The starting design was a 77-residue helical minibinder whose second and third helices lay against a homeobox domain-containing protein from Neoptera.

Target sequence: MASFPITRRIGHPYQNRTPPKRKKPRTSFTRLQIAELEKRFHKQKYLASAERASLAKTLKMTDAQVKTWFQNRRTKWR

Starting design: DLEILRKLLGKDAAEDYLEYRASQAAGGSPEAYRAEAREIALSLARNAVRLFKNGKISAEEKAEIVKILIKIVRENQ

Folding the sequences together gives this model.
């Protein structure tokens, strides 16, 4: 009667089927990057696409990282 | 107004406006509304002026955006 439970398998295939997230944001930025982002946020709460791309290039961040950082920062500012 | 901003200023400006509208619907103080309204209006104005100067939108299209900016400011006076 108990022989059925001994067939447990390790490494279920479903673990490999979860698609990886694309464009995962950095979870931590350097102190210098944060300082520059805060400096710019103090002057402008919203950046146009061209302004954001330029800042991202300067800080060696992706455009999406800066966009998300500003979105999150505005939530705290409100 | 959202579709006008998306068409003329692009998806990022439209997303900023949606974010602003969502925050406005959540409630808050009149001063918080006024500060945010000023900031989003300034951002949309900078976008519109840049695109107009670069020949990407007409004076009439710029005027349509200005009407939206005036509404934002007046609604939060």
């Amino acid at each position: 009667m108990a022989s059925f439970p001994i067939t447990r398998r390790i490494g279920h295939p479903y673990q490999n089927r979860t698609p990886p997230k694309r464009k995962k944001p950095r979870t931590s930025f350097t102190r210098l990057q944060i300082a520059e982002l805060e400096k710019r946020f103090h002057k402008q709460k919203y950046l146009a696409s061209a302004e954001r791309a330029s800042l991202a290039k300067t800080l060696k961040m992706t455009d999406a990282q800066v966009k998300t950082w500003f979105q999150n920062r505005r939530t705290k500012w409100r | 107004d959202l579709e006008i901003l998306r068409k003329l200023l692009g998806k990022d400006a439209a997303e900023d406006y949606l974010e602003y509208r969502a925050s406005q619907a959540a409630g808050g103080s009149p001063e918080a509304y006024r500060a945010e309204a000023r900031e989003i209006a300034l951002s949309l104005a900078r976008n519109a002026v840049r695109l107009f100067k670069n020949g990407k939108i007409s004076a009439e299209e710029k005027a349509e955006i200005v009407k939206i900016l005036i509404k934002i400011v007046r609604e939060n006076q």

On binder helix 2, D12, E15, D16 and E19 formed salt bridges along the target's basic R52, K67, R74 and R78. On helix 3, E36, E39, I40 and S43 gathered around target loop residue Y46, with E36 and E39 also reaching target W77. All structures and outcomes here were computed, and none was confirmed by experiment. Each round edited the reference, meaning the best binder so far.

Round 1 changed D to K at position 12 and A to F at position 35. D12 had paired with target R52 and K67 and hydrogen-bonded to S49, while A35 grazed target W77. Predicted binding was greatly reduced, and no reliable pose emerged. Lysine was probably repelled by the basic patch, though the phenylalanine may have contributed.

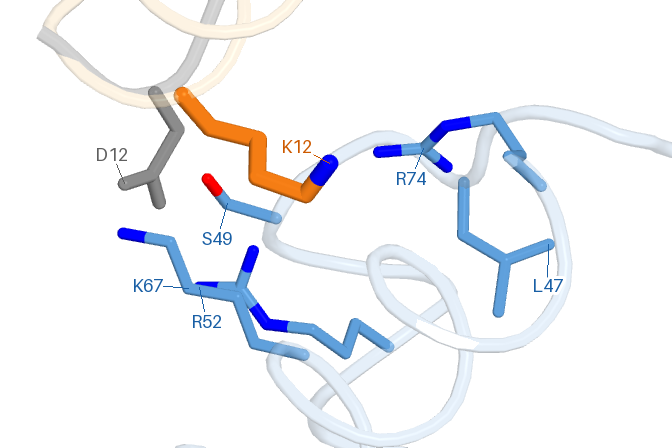
D to K at position 12, overlaid on the reference pose, with the old side chain gray, the new one orange and target residues, including S49, R52 and K67, blue. Each close-up shows one of several predicted models, with close polar atoms joined by dashes; the text counts only contacts that most of the models share.

Round 2 changed I to M at position 40 and L to F at position 44, both on helix 3. I40 had rested against target Y46, and L44 had no lasting target contact. Predicted binding was improved, and this design became the reference. M40 stayed on Y46, while F44 did not engage the target. Flexible methionine may have fitted the ring better, or phenylalanine may have firmed up the binder itself.

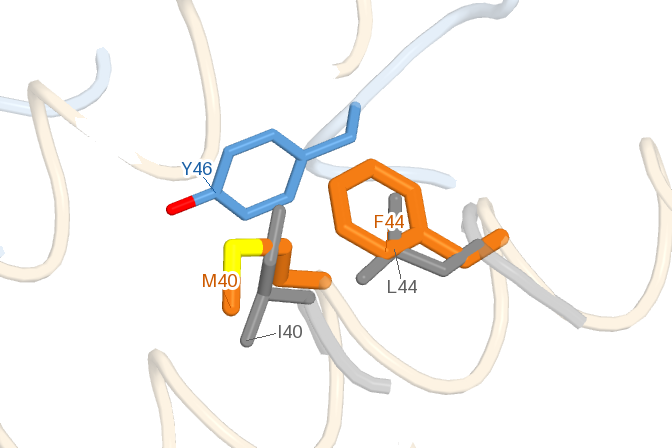
I to M at position 40 and L to F at position 44, with target Y46.

Round 3 changed E to R at position 15 and D to Q at position 16. E15 had paired with target K67, and D16 with target R74 while touching Y46. The edits were predicted to destabilize the complex severely. The binder's placement became uncertain, plausibly because one acid was reversed and another neutralized opposite basic residues.

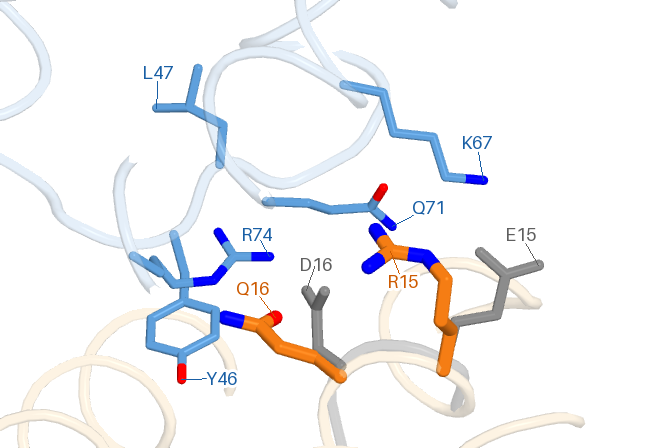
E to R at position 15 and D to Q at position 16, overlaid near target Y46, K67 and R74.

Round 4 changed D to W at position 12, E to D at position 15 and E to V at position 39. D12 had bridged to target R52 and K67, E15 to K67, and E39 had lain against target K45, Y46 and W77. Predicted binding fell steeply, leaving no dependable pose. Lost charge, shorter reach and added bulk were all possible causes.

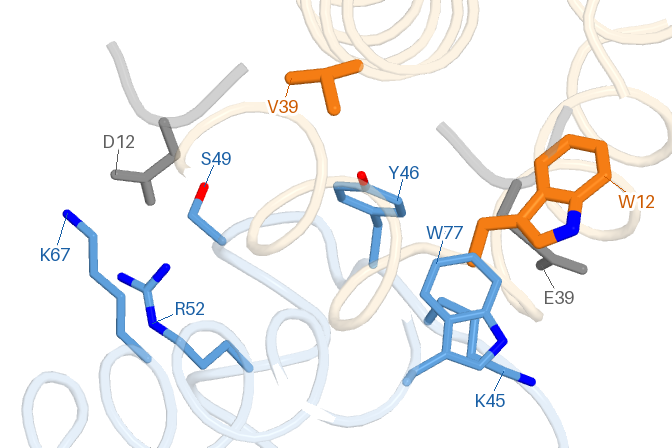
D to W at position 12 and E to V at position 39, overlaid near target Y46, R52, K67 and W77.

Round 5 changed E to M at position 39, which sat against target K45, Y46 and W77, and R to K at position 50, which brushed target A50. Predicted binding was greatly reduced. Both new residues kept those contacts, although binder S23 lost a hydrogen bond to target R78. With packing preserved, glutamate's charge near K45 may have mattered.

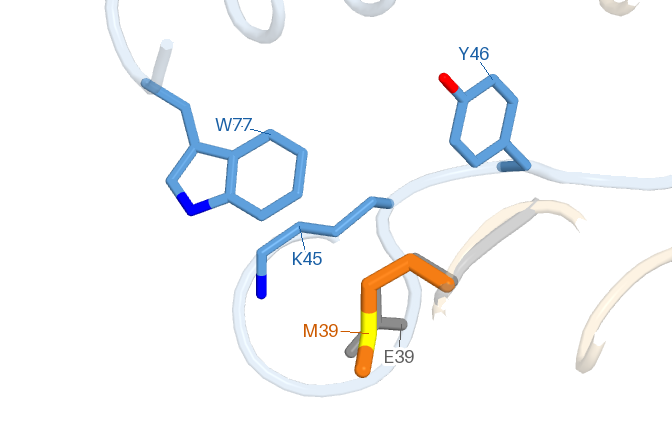
E to M at position 39, with target K45, Y46 and W77.

Round 6 changed D to A at position 12, E to Q at position 19 and S to G at position 23. D12 had paired with target R52 and K67, E19 with target R74 and R78, and S23 had hydrogen-bonded to R78. A large destabilization was predicted, with no trustworthy pose. Removing the acids probably weakened attraction, and glycine may have loosened helix 2.

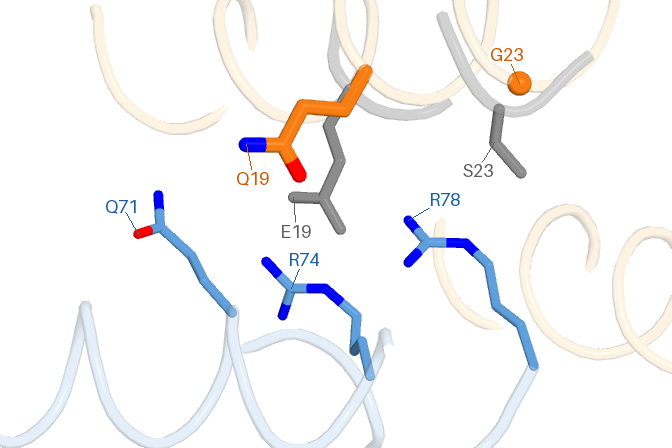
E to Q at position 19 and S to G at position 23, overlaid near target Q71, R74 and R78.

Round 7 changed E to D at position 19 and E to V at position 36. E19 had bridged to target R74 and R78; E36 had hydrogen-bonded to target Y46, touched W77 and paired with R78. Predicted binding was sharply reduced, and the pose was unresolved. Aspartate may have been too short, and valine could supply none of those polar interactions.

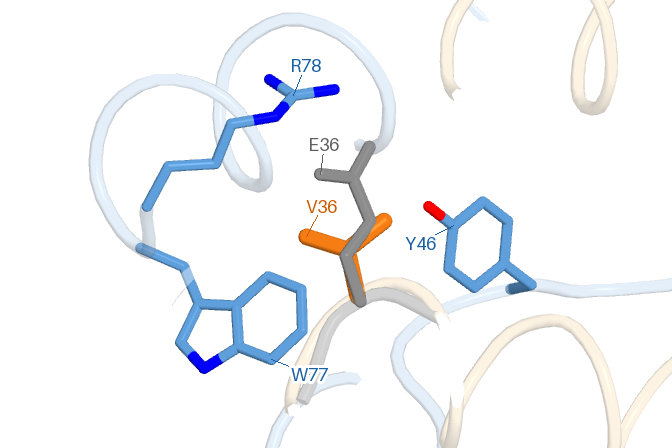
E to V at position 36, overlaid near target Y46, W77 and R78.

Round 8 changed S to A at position 23, E to R at position 36 and R to F at position 50. S23 had contacted target R78, E36 had met target Y46, W77 and R78, and R50 had skimmed target A50. The set was predicted to destabilize the complex greatly. No clear pose remained, perhaps because the new arginine repelled target R78.

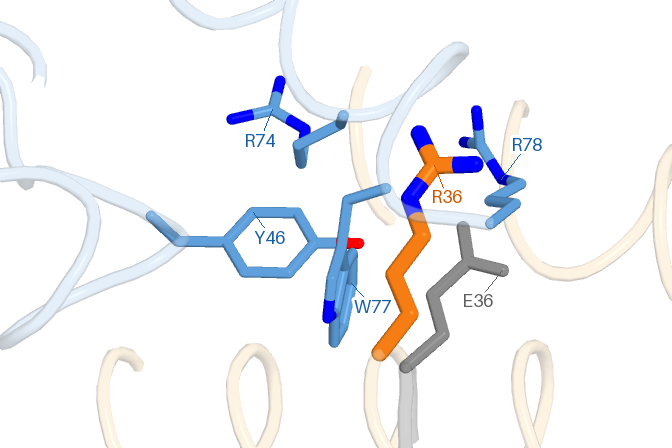
E to R at position 36, overlaid near target Y46, R74, W77 and R78.

Round 9 changed Y to V at position 20, A to R at position 35 and K to L at position 62 on helix 4. Only A35 had steadily touched the target, at W77. The edits were predicted to stabilize the complex, and all were carried into the new reference. V20 now met target Y46, and R35 lay against W77 and hydrogen-bonded to its backbone, while L62 made no steady contact. These gains may have outweighed binder S23 leaving target R78 and E36 losing its hydrogen bond to Y46, but no edit was tested alone.

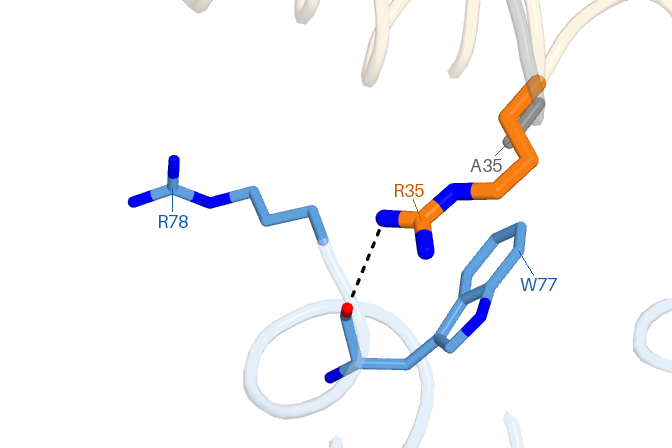
A to R at position 35, with target W77 and R78.

Round 10 changed V to I at position 20, E to L at position 39 and R to K at position 46. V20 had touched target Y46, E39 target K45, Y46 and W77, and binder R46 target Q44. Predicted binding dropped far below the reference. I20 and L39 kept their contacts, but K46 left Q44 and binder R35 lost its backbone hydrogen bond. Contacts regained by binder D12, S23 and E36 apparently could not offset these losses or the missing charge at 39.

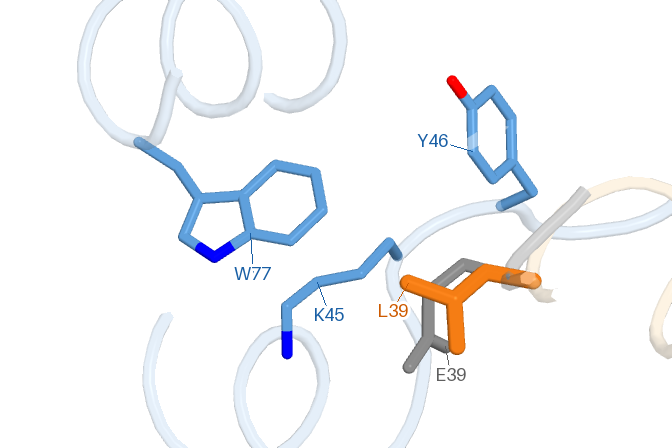
E to L at position 39, with target K45, Y46 and W77.

Round 11 changed E to T at position 15, the partner of target K67, and R to N at position 50, at the edge of target A50. Predicted binding was reduced. Neither new residue held a target contact, and the lost salt bridge was the likelier cause.

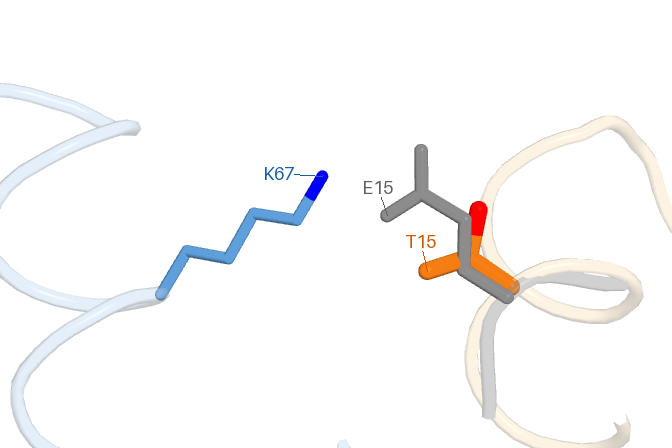
E to T at position 15, with target K67.

Round 12 changed D to N at position 12, E to D at position 39 and R to E at position 46. D12 had paired with target R52 and K67, E39 had met target K45, Y46 and W77, and R46 target Q44. The complex was predicted to be much less stable, with no reliable pose. Asparagine keeps aspartate's shape without its charge, which may have mattered alongside the helix 3 edits.

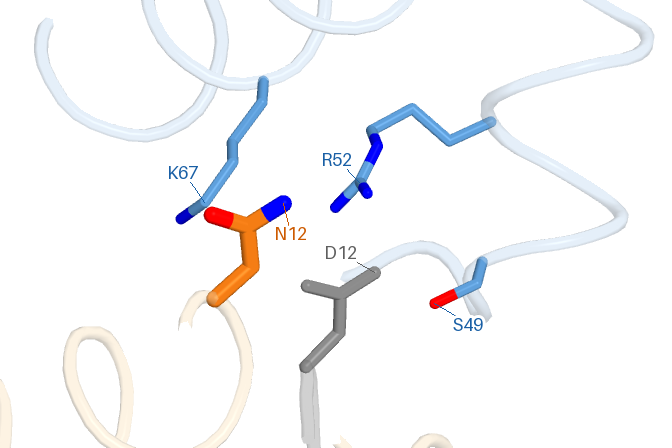
D to N at position 12, with target S49, R52 and K67.

Round 13 changed D to Q at position 12, E to R at position 39 and N to Y at position 47. D12 had engaged target R52 and K67, E39 target K45, Y46 and W77, and N47 target A48. Predicted binding was greatly reduced. The binder could not be placed with confidence, probably in part because it offered less negative charge.

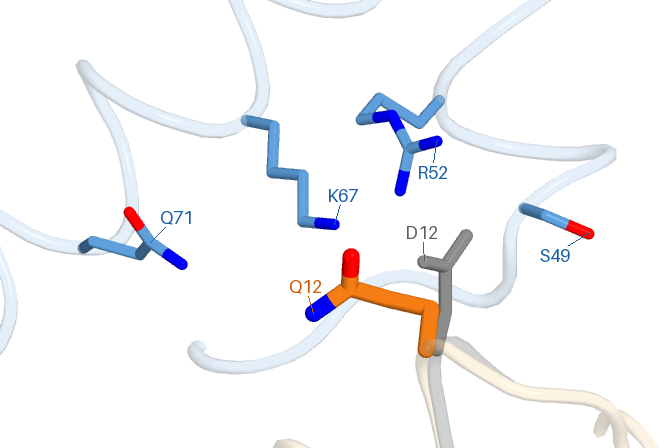
D to Q at position 12, overlaid near target S49, R52 and K67.

Round 14 changed E to D at position 19, which paired with target R74, and R to V at position 35, which bonded to the backbone of target W77. This was predicted to destabilize the complex strongly. D19 only grazed target Q71 and R78, and V35 touched W77 without the hydrogen bond, although binder E36 regained its bond to target Y46. Both positions may have needed long polar side chains.

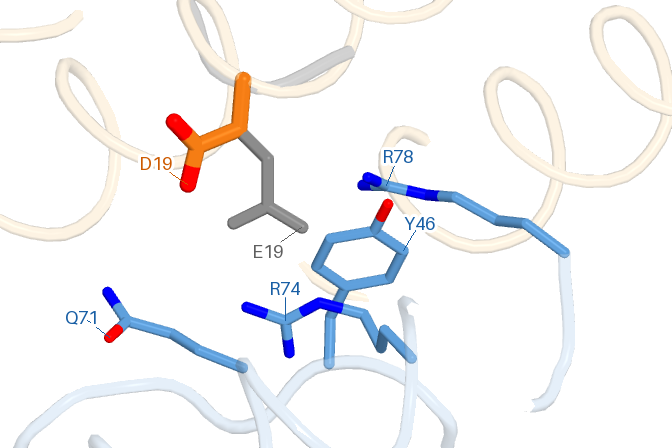
E to D at position 19, with target Q71, R74 and R78.

Round 15 changed R to Q at position 46 and N to A at position 47, which had rested on target Q44 and A48 respectively. Predicted binding was reduced. Q46 kept Q44 and hydrogen-bonded to the backbone of target K43, and the binder backbone at L9, K11 and D12 bonded to target S49. However, A47 made only glancing contacts and binder E39 slipped off target Y46, which may have cost more.

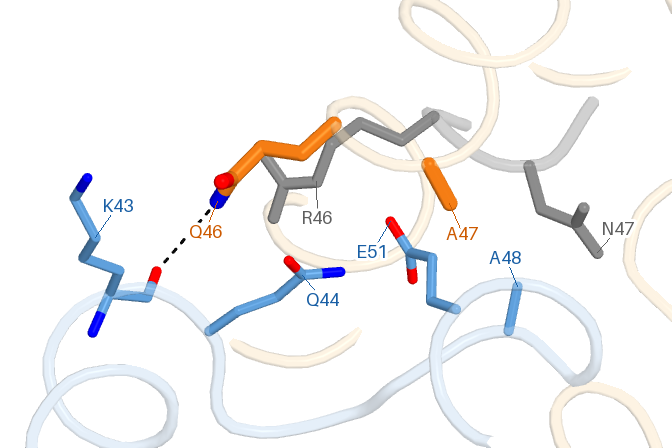
R to Q at position 46 and N to A at position 47, with target K43, Q44, A48 and E51.

Round 16 changed S to G at position 23, by then without steady target contact, and N to A at position 47, which touched target A48. A large reduction in predicted binding followed. The pose shifted, A47 merely brushed target A48 and E51, and the same backbone bonds to target S49 appeared. Lost packing and a more flexible helix 2 were plausible causes.

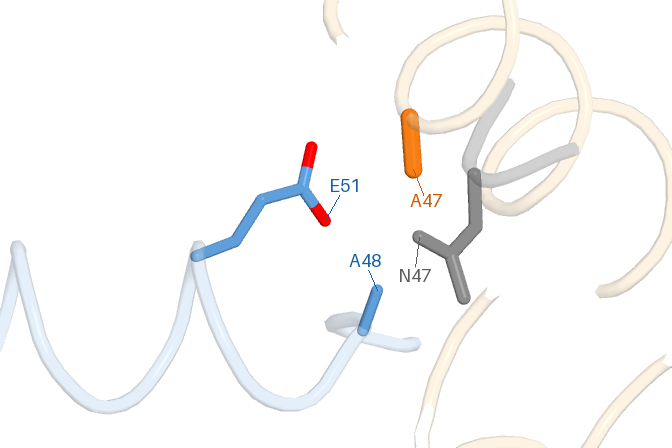
N to A at position 47, with target A48 and E51.

Round 17 changed E to W at position 15, E to M at position 36 and N to M at position 47. E15 had paired with target K67, E36 had lain on target W77 and R78, and N47 on target A48. The edits were predicted to destabilize the complex severely. No dependable pose was found, suggesting that hydrophobic bulk could not replace these polar groups.

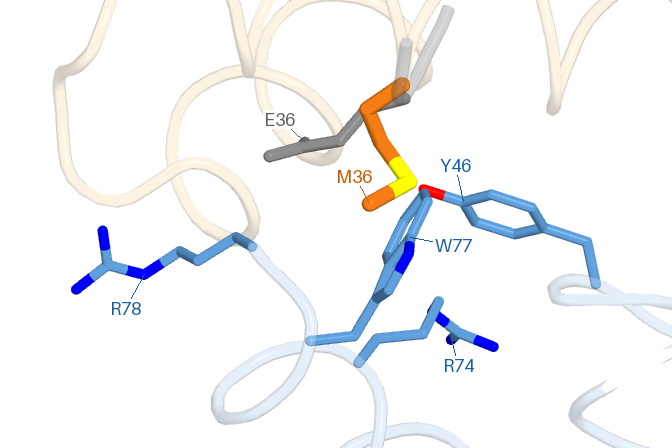
E to M at position 36, overlaid near target Y46, W77 and R78.

Round 18 changed E to R at position 19, A to P at position 32 and R to S at position 35. E19 had paired with target R74, A32 had no lasting contact, and R35 had bonded to target W77. Predicted binding was greatly reduced. R19 only skimmed target Q71, S35 touched W77 without bonding, and binder V20 left target Y46. New contacts, including binder P32 and Y33 on target R78, apparently could not compensate.

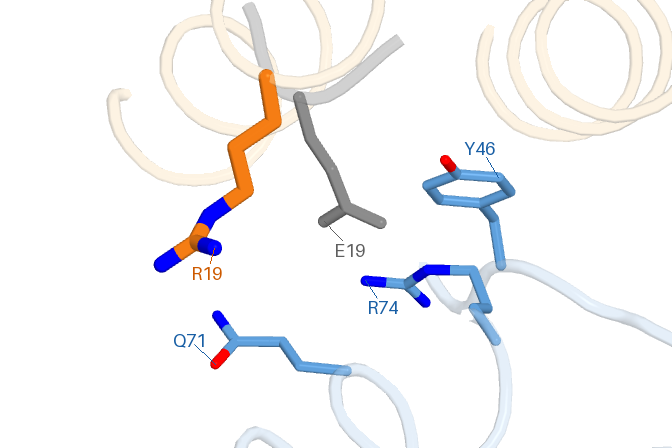
E to R at position 19, with target Y46, Q71 and R74.

The best design was the one from round 9, carrying V20, R35, M40, F44 and L62. Its interface was modelled with confidence, and its predicted binding was greatly improved over the start.

Final design: DLEILRKLLGKDAAEDYLEVRASQAAGGSPEAYRREAREMALSFARNAVRLFKNGKISAEELAEIVKILIKIVRENQ

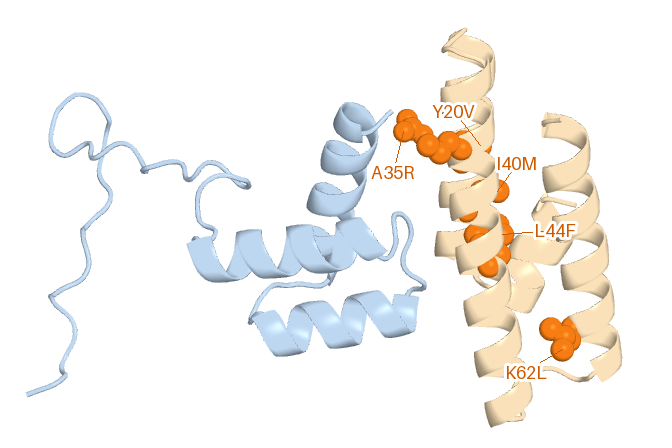
The final complex, with the target pale blue, the binder pale orange and side chains that differ from the start as orange spheres.

The predictions favored an acidic binder helix 2, with D12, E15, D16 and E19 facing target R52, K67 and R74, and with glutamate's full length at 19. Around target Y46 they favored hydrophobic V20 and M40 beside a small, hydrogen-bonding S43. Binder R35, E36 and E39 supplied long charged side chains over target W77, while binder R46 and N47 covered target Q44 and A48. Because edits always came in groups, these individual preferences remained inferences. The changes to avoid were neutralizing, reversing or shortening the interface acids, even where packing survived, along with glycine at 23 and smaller side chains at 35 or 47.